Client: The target is a DUF192 domain-containing protein from Actinomyces, and the binder is a 92-residue minibinder.

Target sequence: MSAQKDGAGNGGSPSVKTPTWAPTGAPPEVLVVDGRVTDVPLWRARKRKERNTGLLGTDGLHGALWIESCNWIHTFGMRYDIDVVYINRRGLVVAVTTAARRRLGAPRFSAHSVIEMEAGHAALAGIREGSTCRATKHD

Starting binder: QRIRIVFRDSDEEVPFEFEDEATRRALRFLERTLLRAARDDPEDQEAIRRFFERVRHHFEHGHGHGHGEEEVRIIARYIRRMLEYPHEGFFR

This is the structural model for those sequences.
């Protein structure tokens, strides 16, 4: 029996670990690092509202968020620290940083998109400067 | 003391004494974006407003030399880069 509790019955609200603008459930893609398909669930922010919202309103992320058309980030309104993976047009990682809350980051003009993850999780996925990143549908 | 903008091959400072309409729009966009993100935190909202007041004052007078002048120059460099390469400057 799978117990799912609402926040009213438990004295607290459930933690939000998926982007607030995404359909419920697992995203259709996973992250590929250096040609290796990972088990990291991957959301894609493409529409303006999705890109502007990012991970705001979440308490963490079970996976990674690839924000298209982005090379300059801030963390105001964030509830946790994130890793920011800066990616050029060819999928090459040109920089990896950890951004604390309440910061205005520096733009990376060689980057075309970013991947955001909970702090420390980029390294766990094998991502470093010089890696390649892609998205693929999971089986 | 000097904070470098992300041009690894150049530390050349951009002249900052003159403001144009594109710069004003970029500043309003940045401030509004940060205020929206911080809408539930009045302390952060106040800090954001005060910071951008200093930035605008520097642009309008072209010679602010008090606290925060380095921060103003850094933001000015980011804004200039964003305007020079609009298809590459995607702020989230």
């Amino acid at each position: 029996m799978s117990a799912q509790k609402d926040g009213a019955g438990n004295g607290g609200s459930p933690s939000v670990k998926t982007p607030t603008w995404a359909p419920t459930g697992a995203p259709p893609e996973v992250l590929v690092v250096d040609g290796r398909v990972t088990d990291v669930p991957l959301w894609r922010a493409r529409k303006r509202k999705e890109r502007n919202t990012g991970l705001l309103g979440t308490d963490g992320l079970h996976g990674a968020l690839w924000i298209e058309s982005c090379n300059w980030i801030h963390t105001f309104g964030m509830r946790y620290d994130i890793d920011v993976v800066y990616i050029n047009r060819r999928g090459l990682v040109v920089a990896v940083t950890t951004a604390a809350r309440r910061r205005l980051g520096a733009p990376r003009f060689s980057a075309h998109s970013v991947i955001e993850m909970e702090a420390g999780h980029a390294a766990l996925a094998g991502i470093r400067e010089g890696s390649t990143c892609r998205a693929t549908k999971h089986d | 003391q000097r904070i470098r903008i992300v041009f690894r091959d150049s530390d050349e400072e951009v002249p900052f004494e003159f403001e144009d309409e594109a710069t004003r729009r970029a500043l309003r966009f940045l401030e509004r974006t940060l205020l929206r993100a911080a809408r539930d935190d009045p302390e952060d909202q106040e800090a954001i407003r005060r910071f951008f007041e200093r930035v605008r004052h520097h642009f309008e007078h072209g010679h602010g030399h008090g606290h925060g002048e380095e921060e103003v120059r850094i933001i000015a460099r980011y804004i200039r880069r964003m305007l020079e390469y609009p298809h590459e400057g995607f702020f989230r």

What is the site like?

Consultant: It is mostly loops. One target stretch, S69 to G77, includes N71 and the rings of W72, H74 and F76. Another runs from R102 through a largely nonpolar series, L104, G105, A106, P107 and F109, while a helix supplies R48 and R51. All structures and binding effects here are computed predictions, not laboratory measurements.

Client: The starting binder is our first template, the running best against which a variant is judged. What does G89->D do, in a binder loop?

Consultant: Predicted binding is essentially unchanged. The starting binder has no reliable placement on the target, and exchanging a flexible glycine for an acid does not give it one.

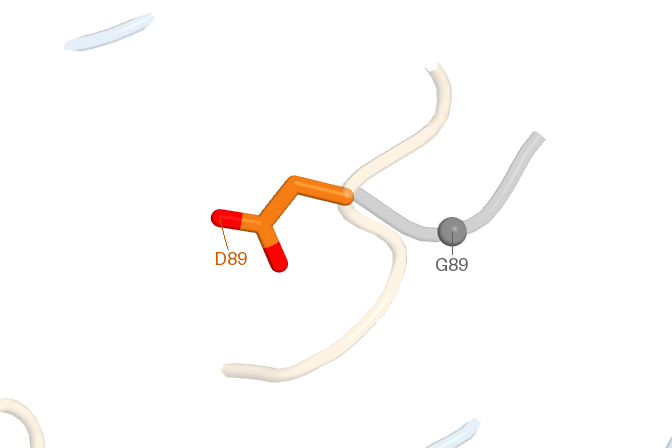
G89->D, with the old binder laid onto the new pose, old residue in gray and new in orange; target residues, otherwise blue, are too distant to be drawn. Throughout, dashed lines are the polar contacts of just the one model drawn; some don't hold up in repeat predictions, and the text doesn't count them.

Client: What about L34->F, in helix 1?

Consultant: That variant is a poorer predicted binder. The ring may be too bulky, but neither version docks convincingly, so contacts cannot explain the result.

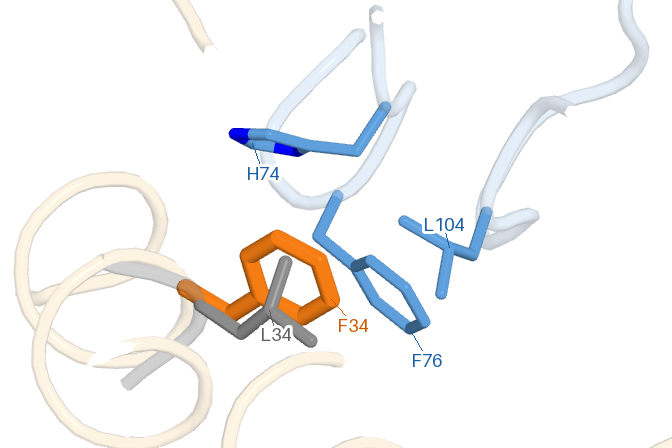
L34->F, with target H74, F76 and L104.

Client: And A37->S/R81->Y/G89->D, spanning helix 1, helix 3 and the loop?

Consultant: It performs about like the template in silico. The added hydroxyl, ring and acid leave the binding mode unsettled, and the starting sequence stays.

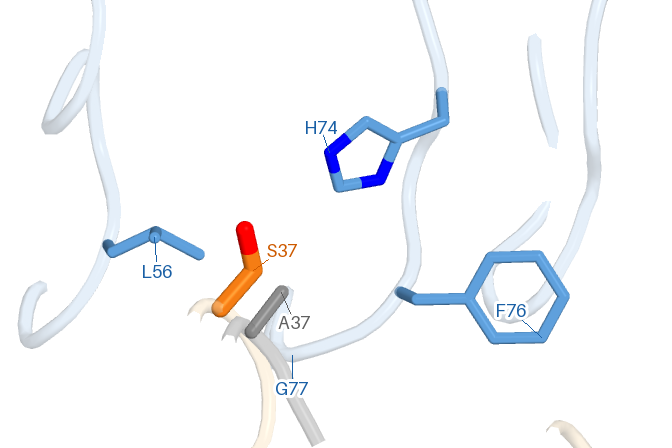
A37->S, with target L56, H74, F76 and G77.

Client: How does A37->S/A47->L/G89->D fare?

Consultant: It is predicted to boost binding and becomes the template. A defined pose emerges: binder S37 hydrogen-bonds to target H74, binder D89 forms salt bridges with target R48 and R51, and L47, in binder helix 2, grazes target R102. The previous variant shares S37 and D89, which hints that the leucine matters, but that variant also carries Y81, so no single replacement can take the credit.

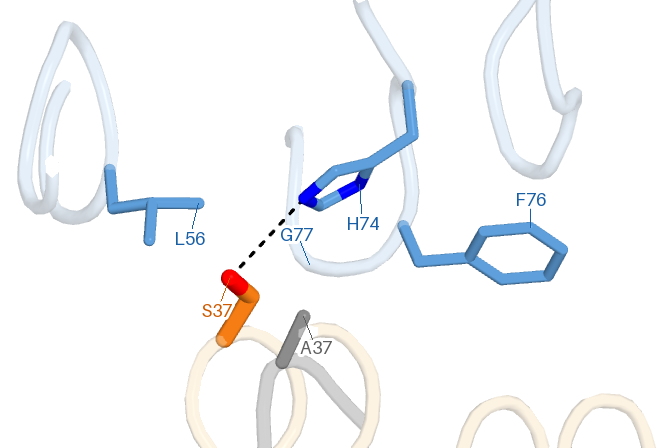
A37->S, with target L56, H74, F76 and G77.

Client: What happens with F91->L, in the binder's terminal loop?

Consultant: Predicted binding is reduced. Binder F91 rests against target W72, H74 and L104, and with leucine the pose becomes uncertain. A smaller, branched side chain probably cannot match a flat ring among these aromatic neighbors.

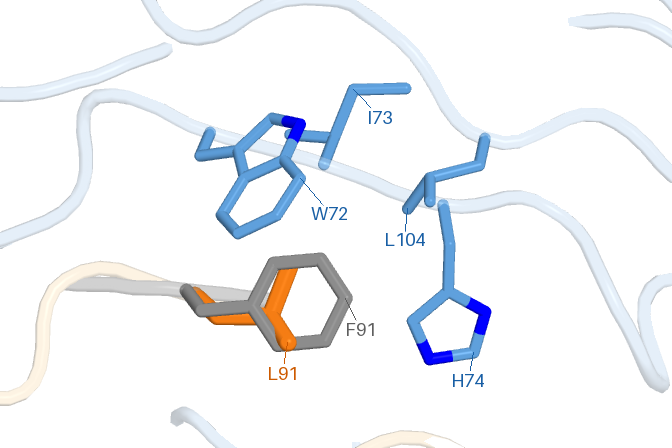
F91->L, with target W72, I73, H74 and L104.

Client: And next door, R92->W?

Consultant: It underperforms in silico. Binder R92 lies against target R51 and C70, despite the charge it shares with R51, and its backbone hydrogen-bonds to that of target W72 and H74. Tryptophan removes the like charge, yet the binder loses its clear placement, perhaps because the rigid ring fits badly here.

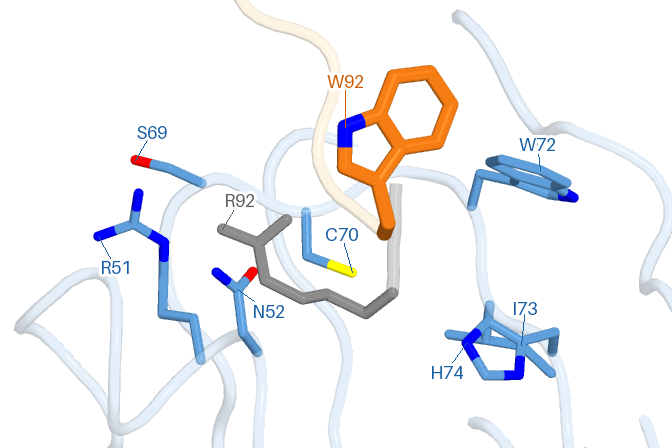
R92->W, with target R51, C70, W72 and H74.

Client: What comes of D44->Q/R77->L/F91->I?

Consultant: The combination is expected to reduce affinity. In helix 2, binder D44 makes a salt bridge with target R102 and a hydrogen bond to the backbone of target G77. Binder R77, in helix 3, only brushes target F109. The variant has no dependable pose; losing the acid or the binder's F91 ring could be responsible, but their effects cannot be separated.

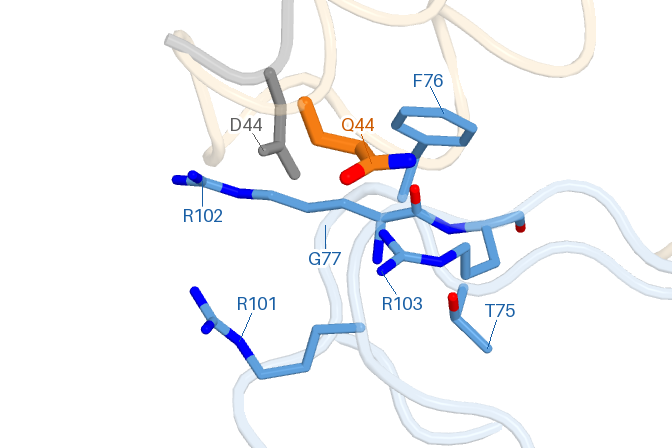
D44->Q, with the variant laid onto the earlier design's pose beside target F76, G77 and R102.

Client: What does L47->D do?

Consultant: It is predicted to diminish binding. Binder L47 lightly contacts target R102, so an acid might seem a natural partner, but the docking becomes unreliable. Aspartate is short and a poor helix former, and may unsettle helix 2 without reaching the charge.

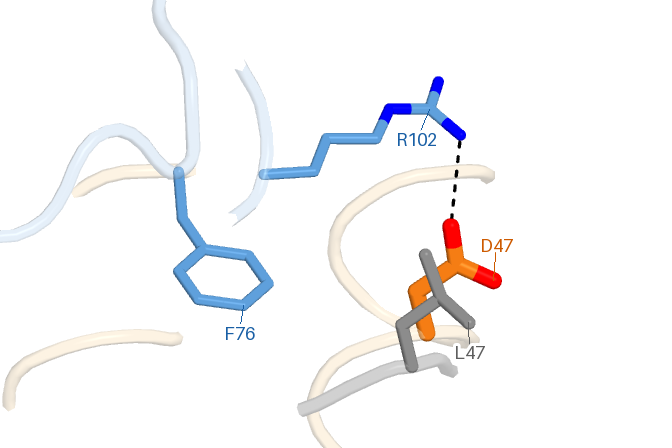
L47->D, with target F76 and R102.

Client: How about L34->N?

Consultant: This is a far poorer predicted binder. Binder L34 nestles against target H74 and F76, whereas asparagine leaves no trustworthy pose. Since phenylalanine also fares worse in the starting binder, the position seems to need a nonpolar side chain of moderate size.

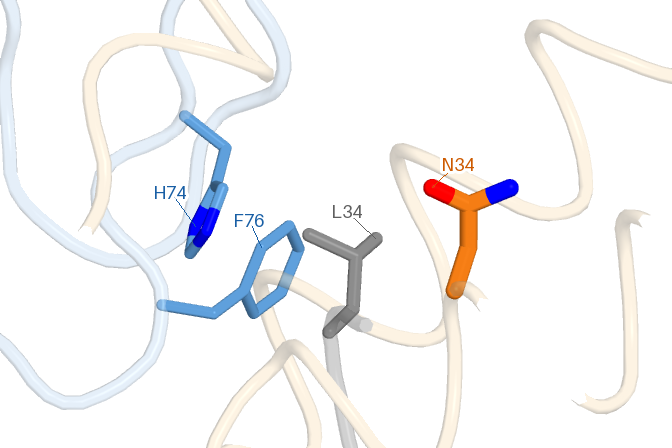
L34->N, with the variant laid onto the earlier design's pose beside target H74 and F76.

Client: And I74->W, in helix 3?

Consultant: Predicted binding is greatly improved, and this variant becomes the template. Binder I74 sits against target W72 and L104, while tryptophan spreads across target L104, G105, A106 and P107. Its broad ring plausibly suits the shallow surface these mostly small residues offer. Binder Y78 also gains a hydrogen bond to target N71.

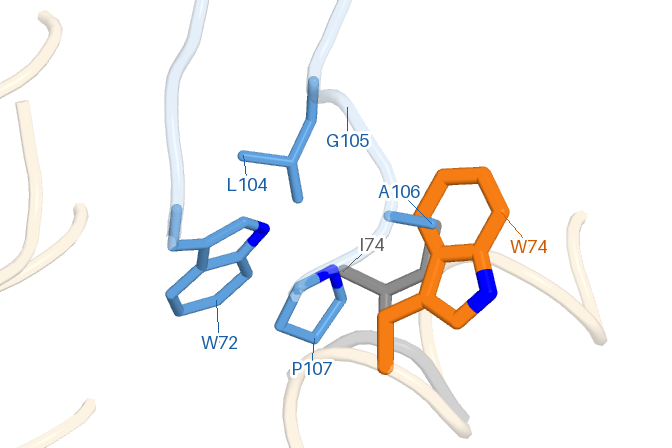
I74->W, with target W72, L104, G105, A106 and P107.

Client: What about the charge reversal E46->R, in helix 2?

Consultant: Expected affinity stays about level, so the template stands. Neither side chain keeps a lasting contact with the target. The salt bridge from binder E43 to target R102 disappears, which suggests that it is dispensable.

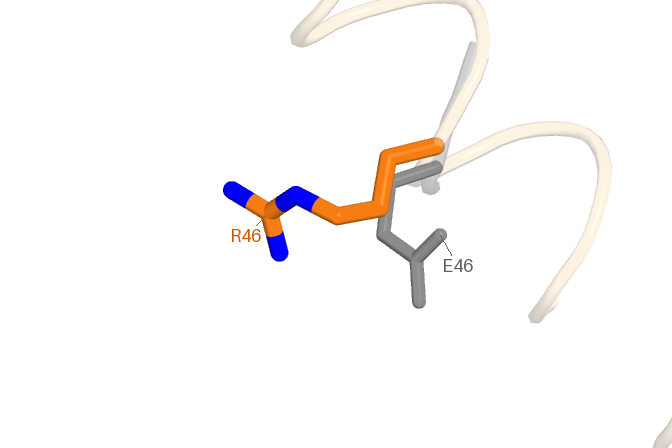
E46->R, with no target residue near enough to be drawn.

Client: How does W74->I/D89->T/F91->L compare?

Consultant: It underperforms by a wide margin in silico. Binder I74 merely skims target A106. Binder T89 lacks the backbone hydrogen bond D89 makes to target R51, and binder L91 meets target W72 and I73, leaving H74 and L104. Binder Y78 also loses its bond to target N71. New hydrogen bonds from binder F90 and R92 apparently do not compensate, though the blame cannot be divided among the replacements.

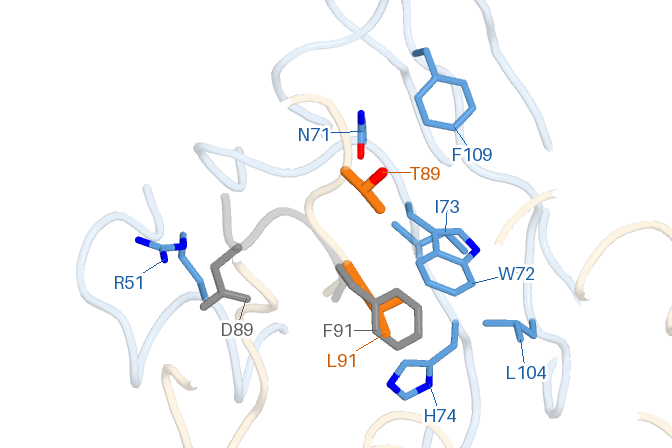
D89->T/F91->L, with target R51, N71, W72, I73, H74, L104 and F109.

Client: What does R81->Y do on its own?

Consultant: It is expected to enhance affinity and is carried into the template. Like the arginine, binder Y81 leans on target F109, but it adds a hydrogen bond to target N71, against which binder Y78 now also settles. Tyrosine seems to serve an aromatic and a polar neighbor at once. The earlier combination containing it shows no gain, possibly because that binder lacks a settled pose.

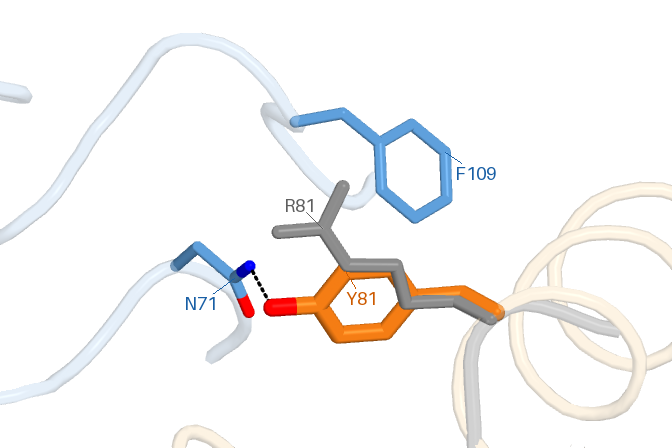
R81->Y, with target N71 and F109.

Client: And R92->L?

Consultant: Predicted binding hardly moves, and the template keeps arginine. Leucine still touches target R51 and C70, but gives up contact with target I67 and the hydrogen bonds to the target backbone, while binder F91 slips off target L104. Relief of the repulsion from target R51 may offset those losses, without the bulk of tryptophan.

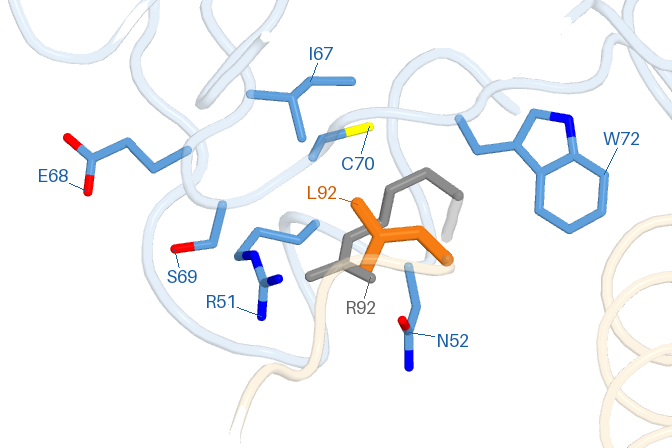
R92->L, with target R51, I67, S69, C70 and W72.

Client: What about W74->I alone?

Consultant: It is predicted to diminish binding sharply. Isoleucine reaches target W72 and A106 but no longer covers G105 and P107, and binder Y78 stops resting against target N71. This single reversal supports the tryptophan as a major contributor in the models.

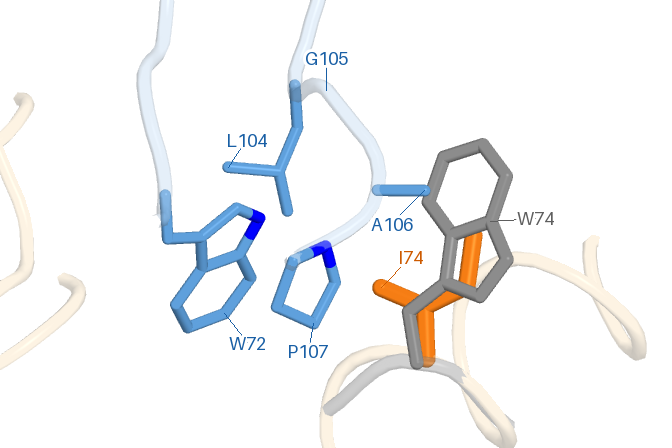
W74->I, with target W72, L104, G105, A106 and P107.

Client: And D44->V/L47->A/W74->I?

Consultant: That variant is a much poorer predicted binder, with no clear placement. Valine cannot make the polar bonds of binder D44 to target R102 and G77, alanine offers less surface to target R102, and the broad ring over target G105 to P107 is gone. W74->I is very costly by itself, so the share of the other replacements is unknown.

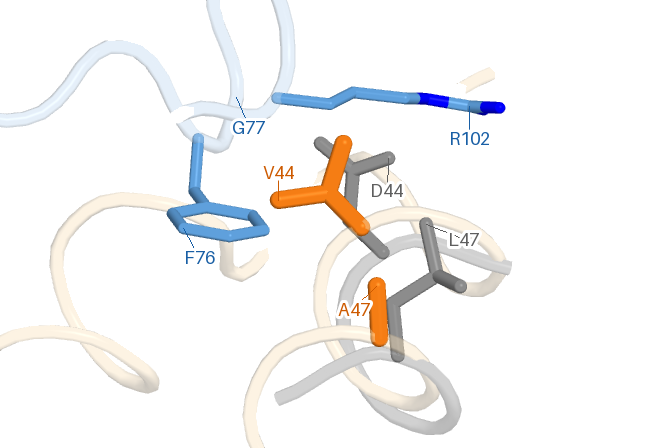
D44->V/L47->A, with the variant laid onto the earlier design's pose beside target F76, G77 and R102.

Client: Which design is best overall?

Consultant: The one carrying A37->S/A47->L/I74->W/R81->Y/G89->D. It is a far better predicted binder than the start, with a confidently modelled interface.

Its sequence: QRIRIVFRDSDEEVPFEFEDEATRRALRFLERTLLRSARDDPEDQELIRRFFERVRHHFEHGHGHGHGEEEVRWIARYIRYMLEYPHEDFFR

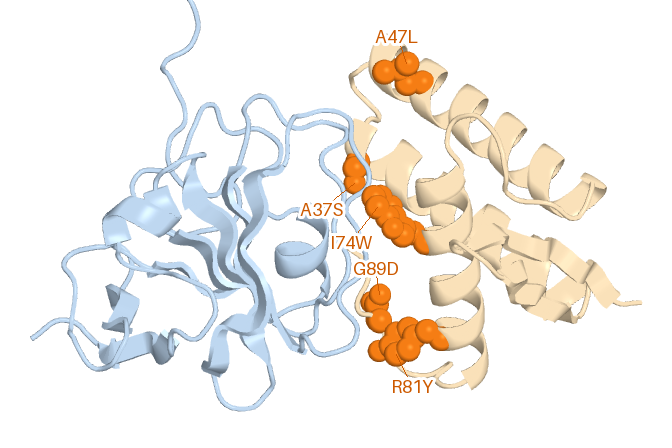
The whole final complex, with the target pale blue, the binder pale orange and side chains that differ from the start as orange spheres.

Client: So what does this target want from a binder?

Consultant: The predictions favor aromatic side chains on binder helix 3, above all W74 over target G105 to P107, with binder Y78 and Y81 engaging target N71 and F109. On helix 1 they favor a medium nonpolar residue, L34, against target H74 and F76. Binder S37 bonds to target H74, binder D44 and L47 meet target R102, and binder D89 pairs with target R48, although the individual benefits of S37, D44 and D89 are not established. In the binder's tail, aromatic F91 is preferred against target W72, H74 and L104, while binder F90 and R92 pair with the target backbone.

The predictions argue against isoleucine at binder position 74, asparagine or phenylalanine at 34, aspartate at 47, leucine at 91 and tryptophan at 92. Arginine at 46 and leucine at 92 appear tolerated, with no predicted gain.